# Designing a minibinder against a putative pre-16S rRNA nuclease

The target is a putative pre-16S rRNA nuclease from Myxococcota, or possibly one domain of it. The site is a largely helical surface where hydrophobic side chains lie among charged ones.

Target sequence: MRALGLDVGSKTIGVAITDEAEIAAHPLTVLARTGMVGDSAAIAALTTEYGITAIVIGMPFELSGKVGHRARRVLELMTALRSVIGDRVTWHEQDERFTTAEAQRVLIAADVSRAKRKRVIDQQAAALILQTWLDGWKRSQAAAAVNGQKPE

Starting binder, 69 residues: NDSSYSAPAIITVARLLLPELSKVFSPEELRERRREMYRLRREGGARAQIEFMRRMMRELNERERRAAQ

Backbone model:
Amino acid sequence: MRALGLDVGSKTIGVAITDEAEIAAHPLTVLARTGMVGDSAAIAALTTEYGITAIVIGMPFELSGKVGHRARRVLELMTALRSVIGDRVTWHEQDERFTTAEAQRVLIAADVSRAKRKRVIDQQAAALILQTWLDGWKRSQAAAAVNGQKPE
Amino acid sequence: NDSSYSAPAIITVARLLLPELSKVFSPEELRERRREMYRLRREGGARAQIEFMRRMMRELNERERRAAQ
């Protein structure tokens, strides 16, 4: 399994990729947005180039859980991507409300300054999204193997 | 939500700090500290990993202060 993580912004799409060992996510590239057709073509090209079998899209839900303006715009792009790429990959949504909060708590606990915390989160959102999904996916695989018991 | 830290989350955050650390730590120093972090994950759990990260951040801040002089 090889996965891309997408951090969809208004002007850019941050892209992360899992390593072949499925241990870590790392930044791959940042795409400048050119519109739905161009964005979809660029992501489809990455999917082919890296042999991607899963796409993980960060979902910027409002804290309440509502699908707000940002999440609706991300869903529109996801629809366009699915029309171009189809079932060549599995499609996953990663709720962003908790990925940032968990990372922030760890950074605060480690006494990382506010300025450094902001840089880390802002510059590596796609990798954080993808890593959070990857960790959850690995836990669900381990739980299935242990027949309902979850490893910690 | 749950206030405990998962060991994967701590390793992930440590990795995300690499650009900041690389400014004042050598690649060899970072490899040694990464090995220690994985050892602490195995043997010491989340609390030990966070304490190690706090020590690394103190050292980072000290090296940045020296570099600014």

The binder meets the site with helices 1 and 3 and its N-terminal loop. All structures and binding outcomes here come from prediction, and none from experiment. Each round makes substitutions in the reference, the best design so far, and is compared with it.

## Round 1: E20->Q

Binder E20, on helix 1, lies against target K116 and forms a salt bridge with R119. Glutamine is predicted to weaken binding greatly, and the complex cannot be modelled reliably. Since the amide keeps the shape but drops the charge, this basic patch probably needs an acid.

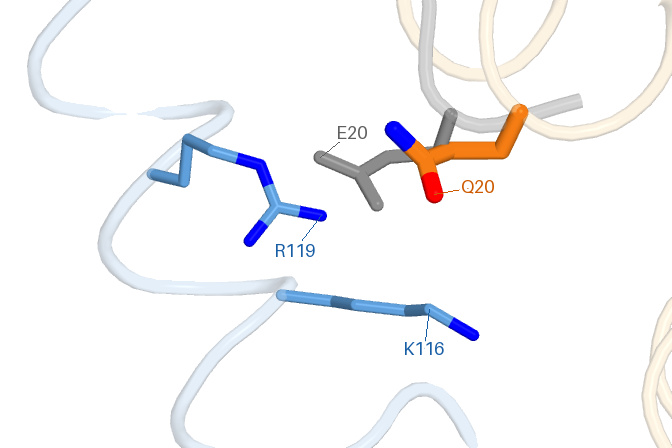
E20->Q near target K116 and R119, with the old side chain gray, the new one orange and target residues blue. In every panel, a dashed line is a polar contact in that particular model; only those that persist from model to model count as bonds in the text.

## Round 2: L17->T

Binder L17, on helix 1, rests against target L107 and V112. With threonine, predicted affinity falls. T17 touches target V120 instead, and binder E20 stops resting on K116. A short, polar side chain apparently cannot cover the same hydrophobic patch.

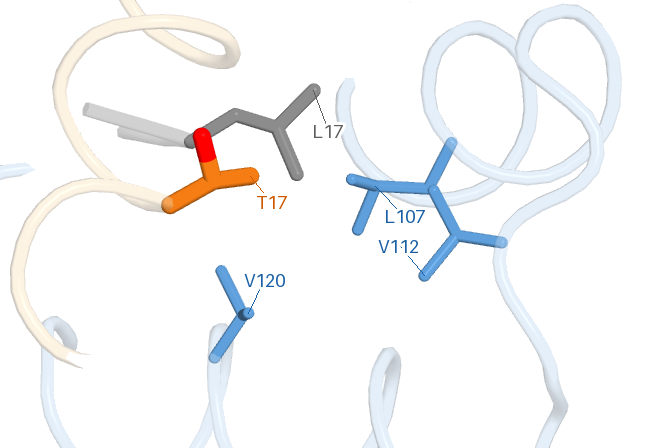
L17->T with target L107, V112 and V120.

## Round 3: I10->L/R54->V

Binder I10, on helix 1, contacts target V106. Binder R54, on helix 3, covers target A109 to D111, hydrogen-bonding to the A109 backbone and pairing with D111. The combination is predicted to be severely damaging. No dependable binding mode emerges, and either the altered branching or the lost polar bonds could be responsible.

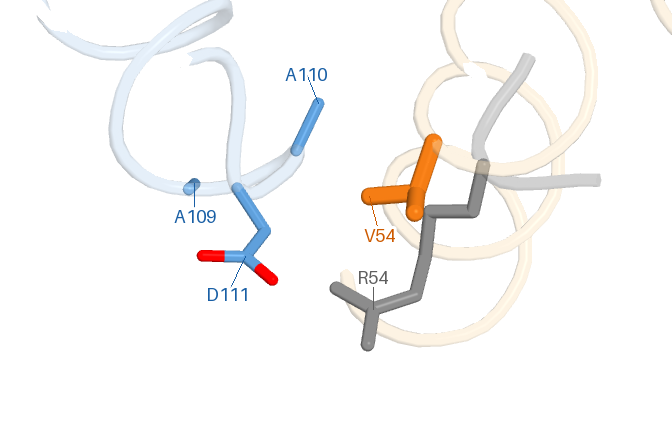
R54->V with target A109, A110 and D111.

## Round 4: I10->Q

Here binder I10, the partner of target V106, changes alone. The modelled interaction gets much weaker, leaving the binder's placement uncertain. A polar amide is presumably a poor match for valine's methyl groups.

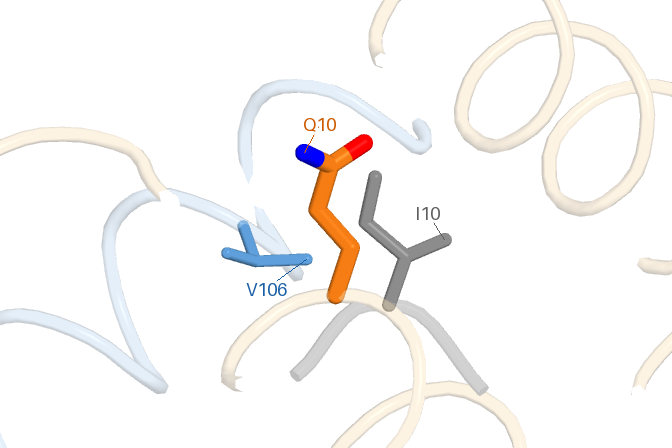
I10->Q beside target V106.

## Round 5: S6->L/M57->L

Binder S6, in the loop, hydrogen-bonds to target E102, while binder M57, on helix 3, touches target V112. Predicted affinity falls sharply, with no trustworthy complex to inspect. Leucine lacks both serine's hydroxyl and methionine's reach, but the two effects cannot be separated.

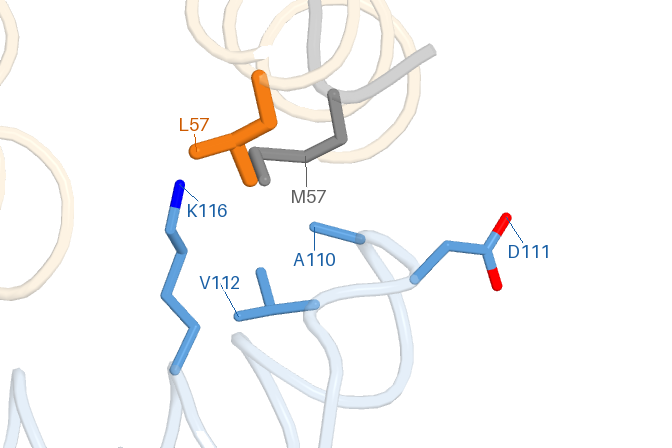
M57->L with target A110, D111, V112 and K116.

## Round 6: A9->L/V13->Y

On helix 1, binder A9 touches target E102, and binder V13 nestles among target A103, V106 and L107. The pair is predicted to be deleterious. L9 only grazes target T132 and D135. Y13 gains E102, L128 and a hydrogen bond to the A103 backbone, but loses L107. Binder I10 also leaves V106, and binder R15 loses its hydrogen bond to Q131, suggesting that the added bulk shifts the helix.

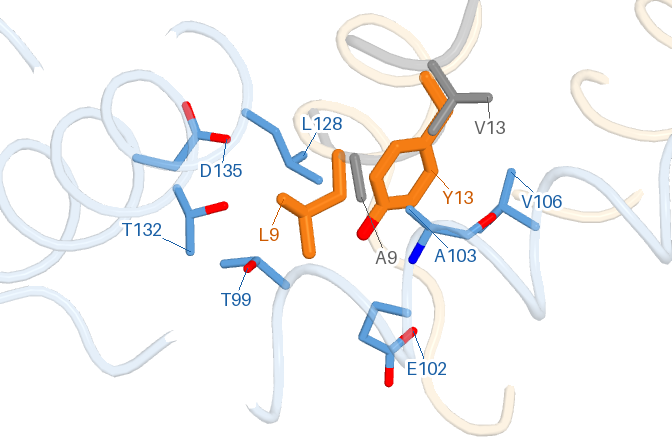
A9->L/V13->Y among target E102, A103, V106, L128, T132 and D135.

## Round 7: A9->M

Binder A9, touching only target E102, now changes by itself. Methionine is predicted to strengthen binding, and this design becomes the reference. M9 keeps E102 and reaches target A103 and L128, while binder L16 also picks up L128. The flexible, unbranched chain seems to fill hydrophobic space that alanine leaves empty.

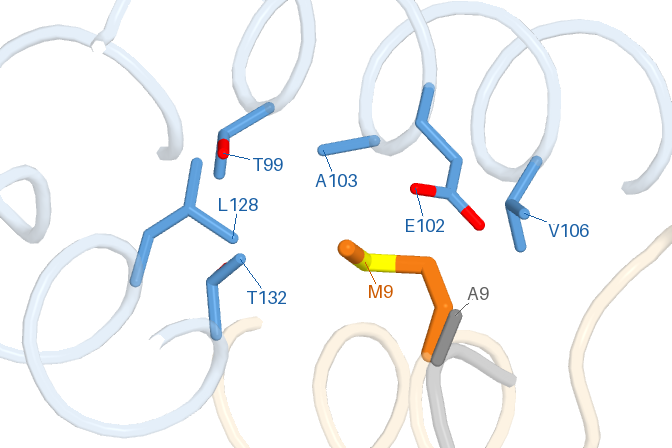
A9->M with target E102, A103 and L128.

## Round 8: M9->I/L17->A

Binder M9 spans target E102, A103 and L128, and binder L17 covers target L107 and V112. The modelled interaction gets far weaker, and no convincing arrangement is found. Both substitutions shorten a hydrophobic side chain, plausibly leaving gaps, though their shares of the loss are unknown.

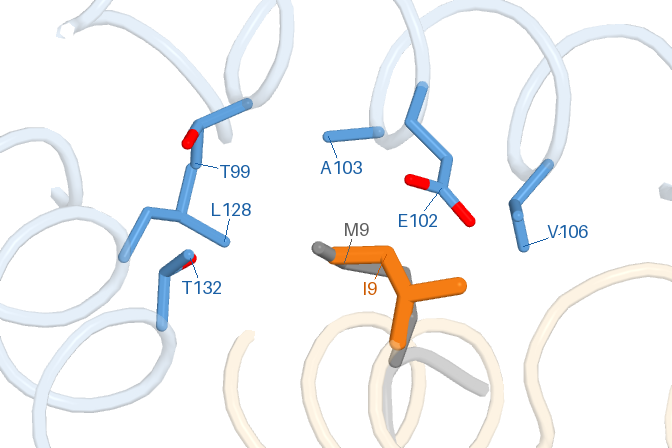
M9->I with target E102, A103 and L128.

## Round 9: L16->N/L17->M/M57->Q

Binder L16, on helix 1, contacts target V120, Q124 and L128, and its backbone hydrogen-bonds to Q124. Binder L17 touches L107 and shares V112 with binder M57. Together the substitutions are predicted to be highly deleterious, and the docking becomes unreliable. Placing amides against greasy surface is a likely cost, but M17 cannot be judged separately.

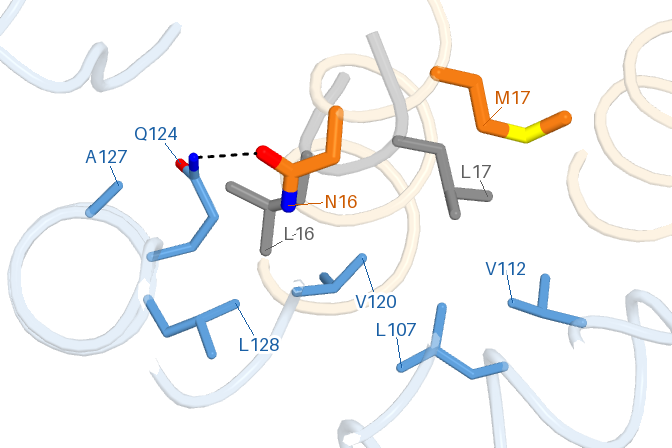
L16->N/L17->M with target L107, V112, V120, Q124 and L128.

## Round 10: Y5->I/L17->Y

Binder Y5, in the loop, lies across target R105, V106 and A109, while binder L17 meets L107 and V112. Predicted affinity falls. I5 merely brushes V106 and A109. Y17 keeps L107 but trades V112 for V120 and K116, hydrogen-bonding to the K116 backbone. Binder E20 gains a salt bridge with K116, but binder M9 loses L128. The new polar bonds apparently do not repay the disturbed packing.

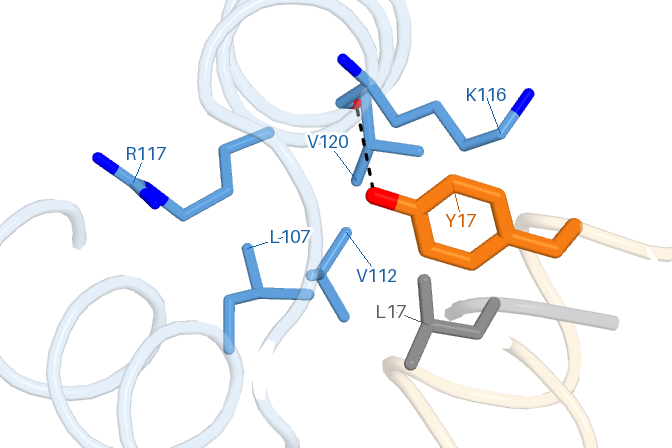
L17->Y with target L107, V112, K116 and V120.

## Round 11: Y5->F/L16->R

Binder Y5 covers target R105, V106 and A109, and binder L16 sits against V120, Q124 and L128. This pairing is predicted to weaken binding. F5 keeps the tyrosine's partners, and R16 hydrogen-bonds to the target backbone at V120, Q123 and Q124. However, binder M9 loses A103 and L128, so accommodating arginine may pull helix 1 out of position.

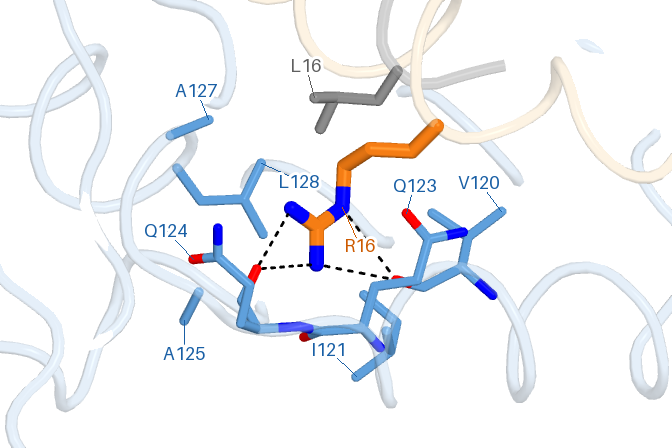
L16->R with target V120, Q123, Q124 and L128.

## Round 12: V13->I/R15->E/I50->V

Binder V13 contacts target A103, V106 and L107. Binder R15, on helix 1, skims target A24 to H26 and Q131 in this reference, and binder I50, on helix 3, touches A109. The modelled interaction gets much weaker. I13 and V50 keep their partners and E15 settles on target H26, but binder M9 loses A103 and L128, and binder M53 loses V106. Crowding at 13 or charge reversal at 15 could explain it.

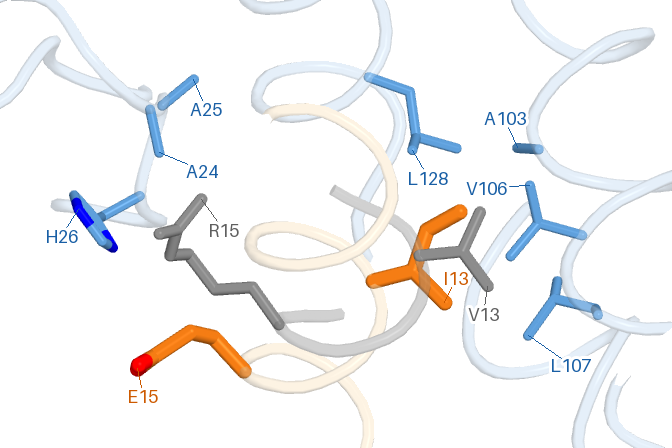
V13->I/R15->E with target A24, H26, A103, V106 and L107.

## Round 13: M53->F

Binder M53, on helix 3, lies against target V106 and A110. Phenylalanine is predicted to be neutral, so the reference stands. F53 keeps both partners, although binder L17 slips off L107. There seems to be room for a ring, but no net reward.

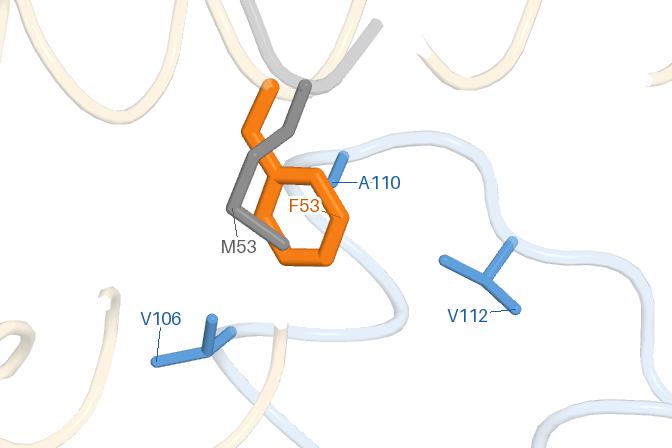
M53->F with target V106 and A110.

## Round 14: M57->F

Binder M57 rests on target V112. Here phenylalanine is predicted to be damaging. F57 still touches V112, so the contacts do not explain the loss.

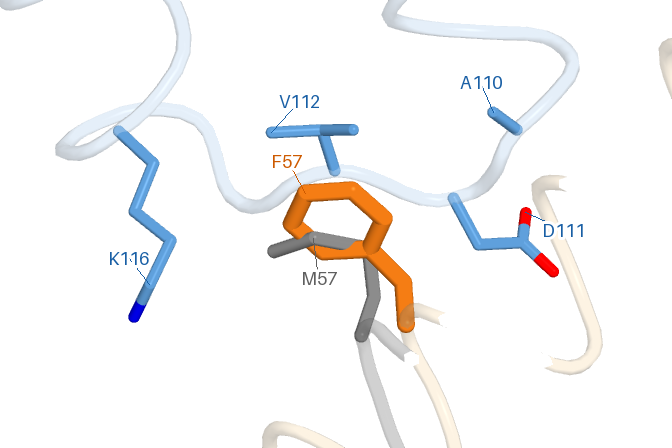
M57->F with target A110, V112 and K116.

## Round 15: M53->L/M56->I

Binder M53 contacts target V106 and A110, while M56, also on helix 3, has no consistent target partner. Predicted affinity rises, and both substitutions enter the reference. L53 keeps only A110, and I56 likewise makes no lasting contact. In the binder's loop, the S4 backbone gains a hydrogen bond to target R105, and Y5 reaches E102. The benefit may be indirect, through the binder's own packing, and cannot be assigned to either change.

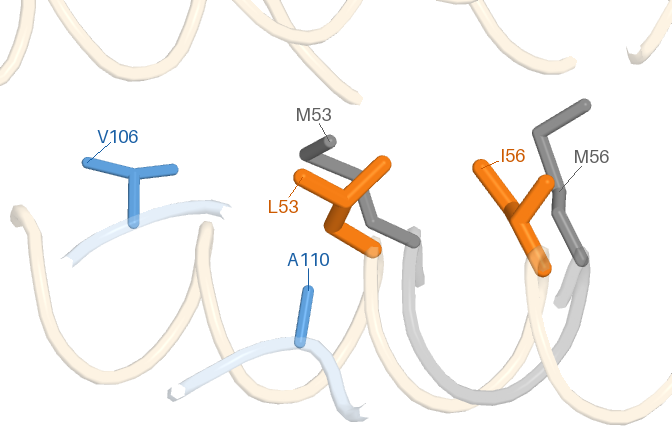
M53->L/M56->I with target V106 and A110.

## Round 16: R15->K

In the current reference, binder R15 touches target A24 and hydrogen-bonds to Q131. The modelled interaction gets weaker with lysine. K15 bonds to the target I23 backbone and forms a salt bridge with D135, but loses A24 and the hydrogen bond to Q131. Arginine's shape and bonding geometry probably matter beyond its charge.

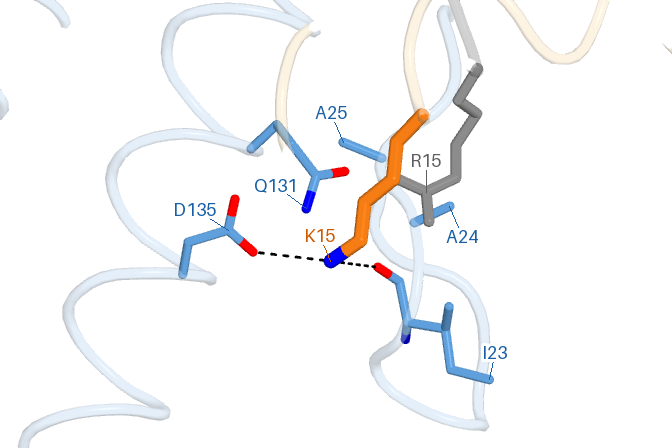
R15->K with target I23, A24, Q131 and D135.

## Round 17: P8->D/L16->M/I50->M

Binder P8, early in helix 1, grazes target D135. Binder L16 contacts V120, Q124 and L128, and binder I50 touches V106 and A109. The set is predicted to be advantageous and becomes the reference. D8 forms a salt bridge with target R139, despite the like charge of D135 nearby. M16 keeps leucine's partners without the backbone hydrogen bond, and M50 adds A110. The salt bridge and wider packing may outweigh lost loop contacts with E102 and R105, though no substitution is tested alone.

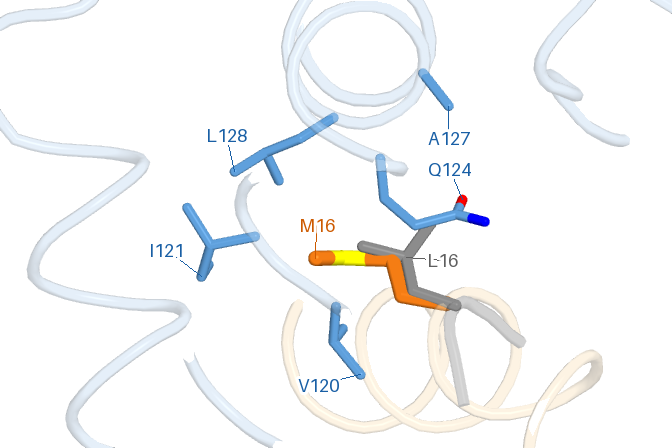
L16->M with target V120, Q124 and L128.

## Round 18: R54->L

Binder R54 now touches target A110 and hydrogen-bonds to the A109 backbone. Leucine is predicted to be tolerated, without gain, so arginine stays. L54 keeps A110 and gives up the hydrogen bond, while binder S6 regains one to target E102. The bond to A109 therefore looks dispensable in this design.

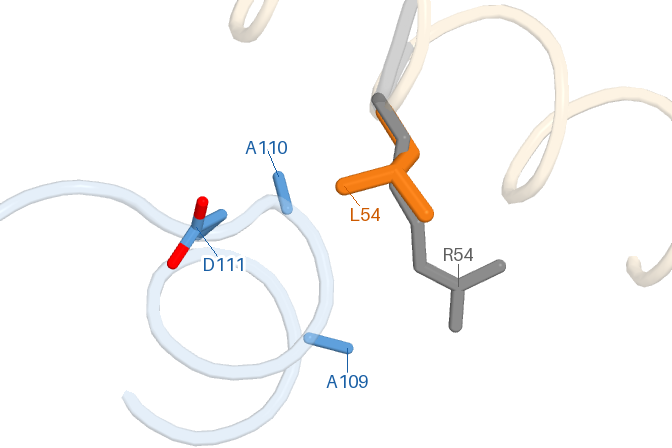
R54->L with target A109, A110 and D111.

## Round 19: P19->S/E20->A/R54->K

Binder P19, on helix 1, brushes target Q124. Binder E20 engages K116 and R119, and binder R54 meets A109 and A110. Predicted affinity falls steeply. S19 hydrogen-bonds to Q124 and K54 keeps only A110, while A20 touches V120 instead of the basic pair. Given round 1, the missing acid is the likeliest cause.

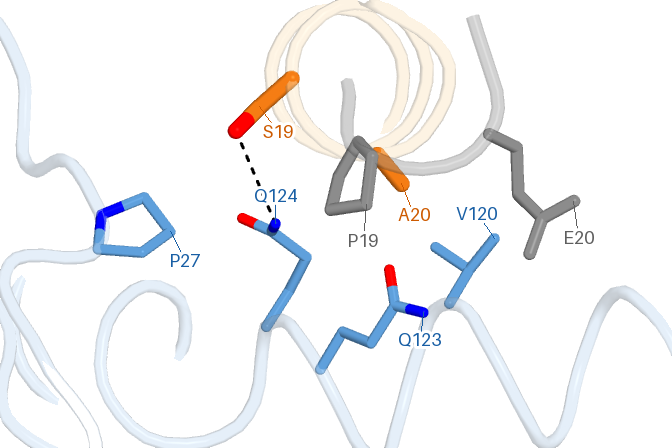
P19->S/E20->A near target V120, Q123 and Q124, with the old binder superimposed on the new pose.

## The resulting design

The best design is that of round 17, carrying P8->D/A9->M/L16->M/I50->M/M53->L/M56->I. It is predicted to bind far more strongly than the starting binder, and its interface is modelled with confidence.

Final sequence: NDSSYSADMIITVARMLLPELSKVFSPEELRERRREMYRLRREGGARAQMEFLRRIMRELNERERRAAQ

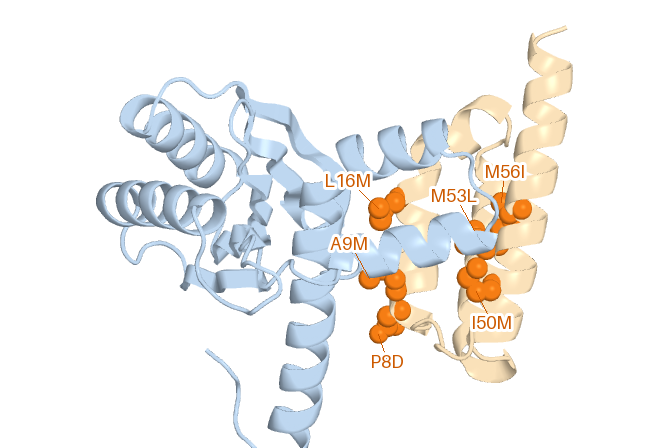
The final complex, with the target pale blue, the binder pale orange and side chains that differ from the start as orange spheres.

## What this target wants

The predictions favor a closely fitted hydrophobic face on helix 1. Binder M9 reaches target A103 and L128, I10 and V13 meet V106, M16 covers V120 and L128, and L17 rests on L107 and V112. Methionine at 9 is the only gain traced to a single substitution. Helix 3 adds nonpolar cover over target V106 to V112 through M50, L53 and M57, with some latitude at 53 and 54.

Around this face, the models favor glutamate at binder position 20 for target R119, and arginine at 15 for A24 and Q131. Aspartate at 8, facing target R139, belongs to a favorable combination. Binder Y5 on R105, V106 and A109, and E64 paired with K116, complete the rim, though neither is tested alone.

The predictions argue against neutralizing position 20, putting polar side chains at 10 or 17, and placing phenylalanine at 57. Less certainly, they disfavor extra bulk at 13 and polar residues at 16. New hydrogen bonds repeatedly accompany weaker predicted binding when existing contacts are lost, so preserving the fit comes first.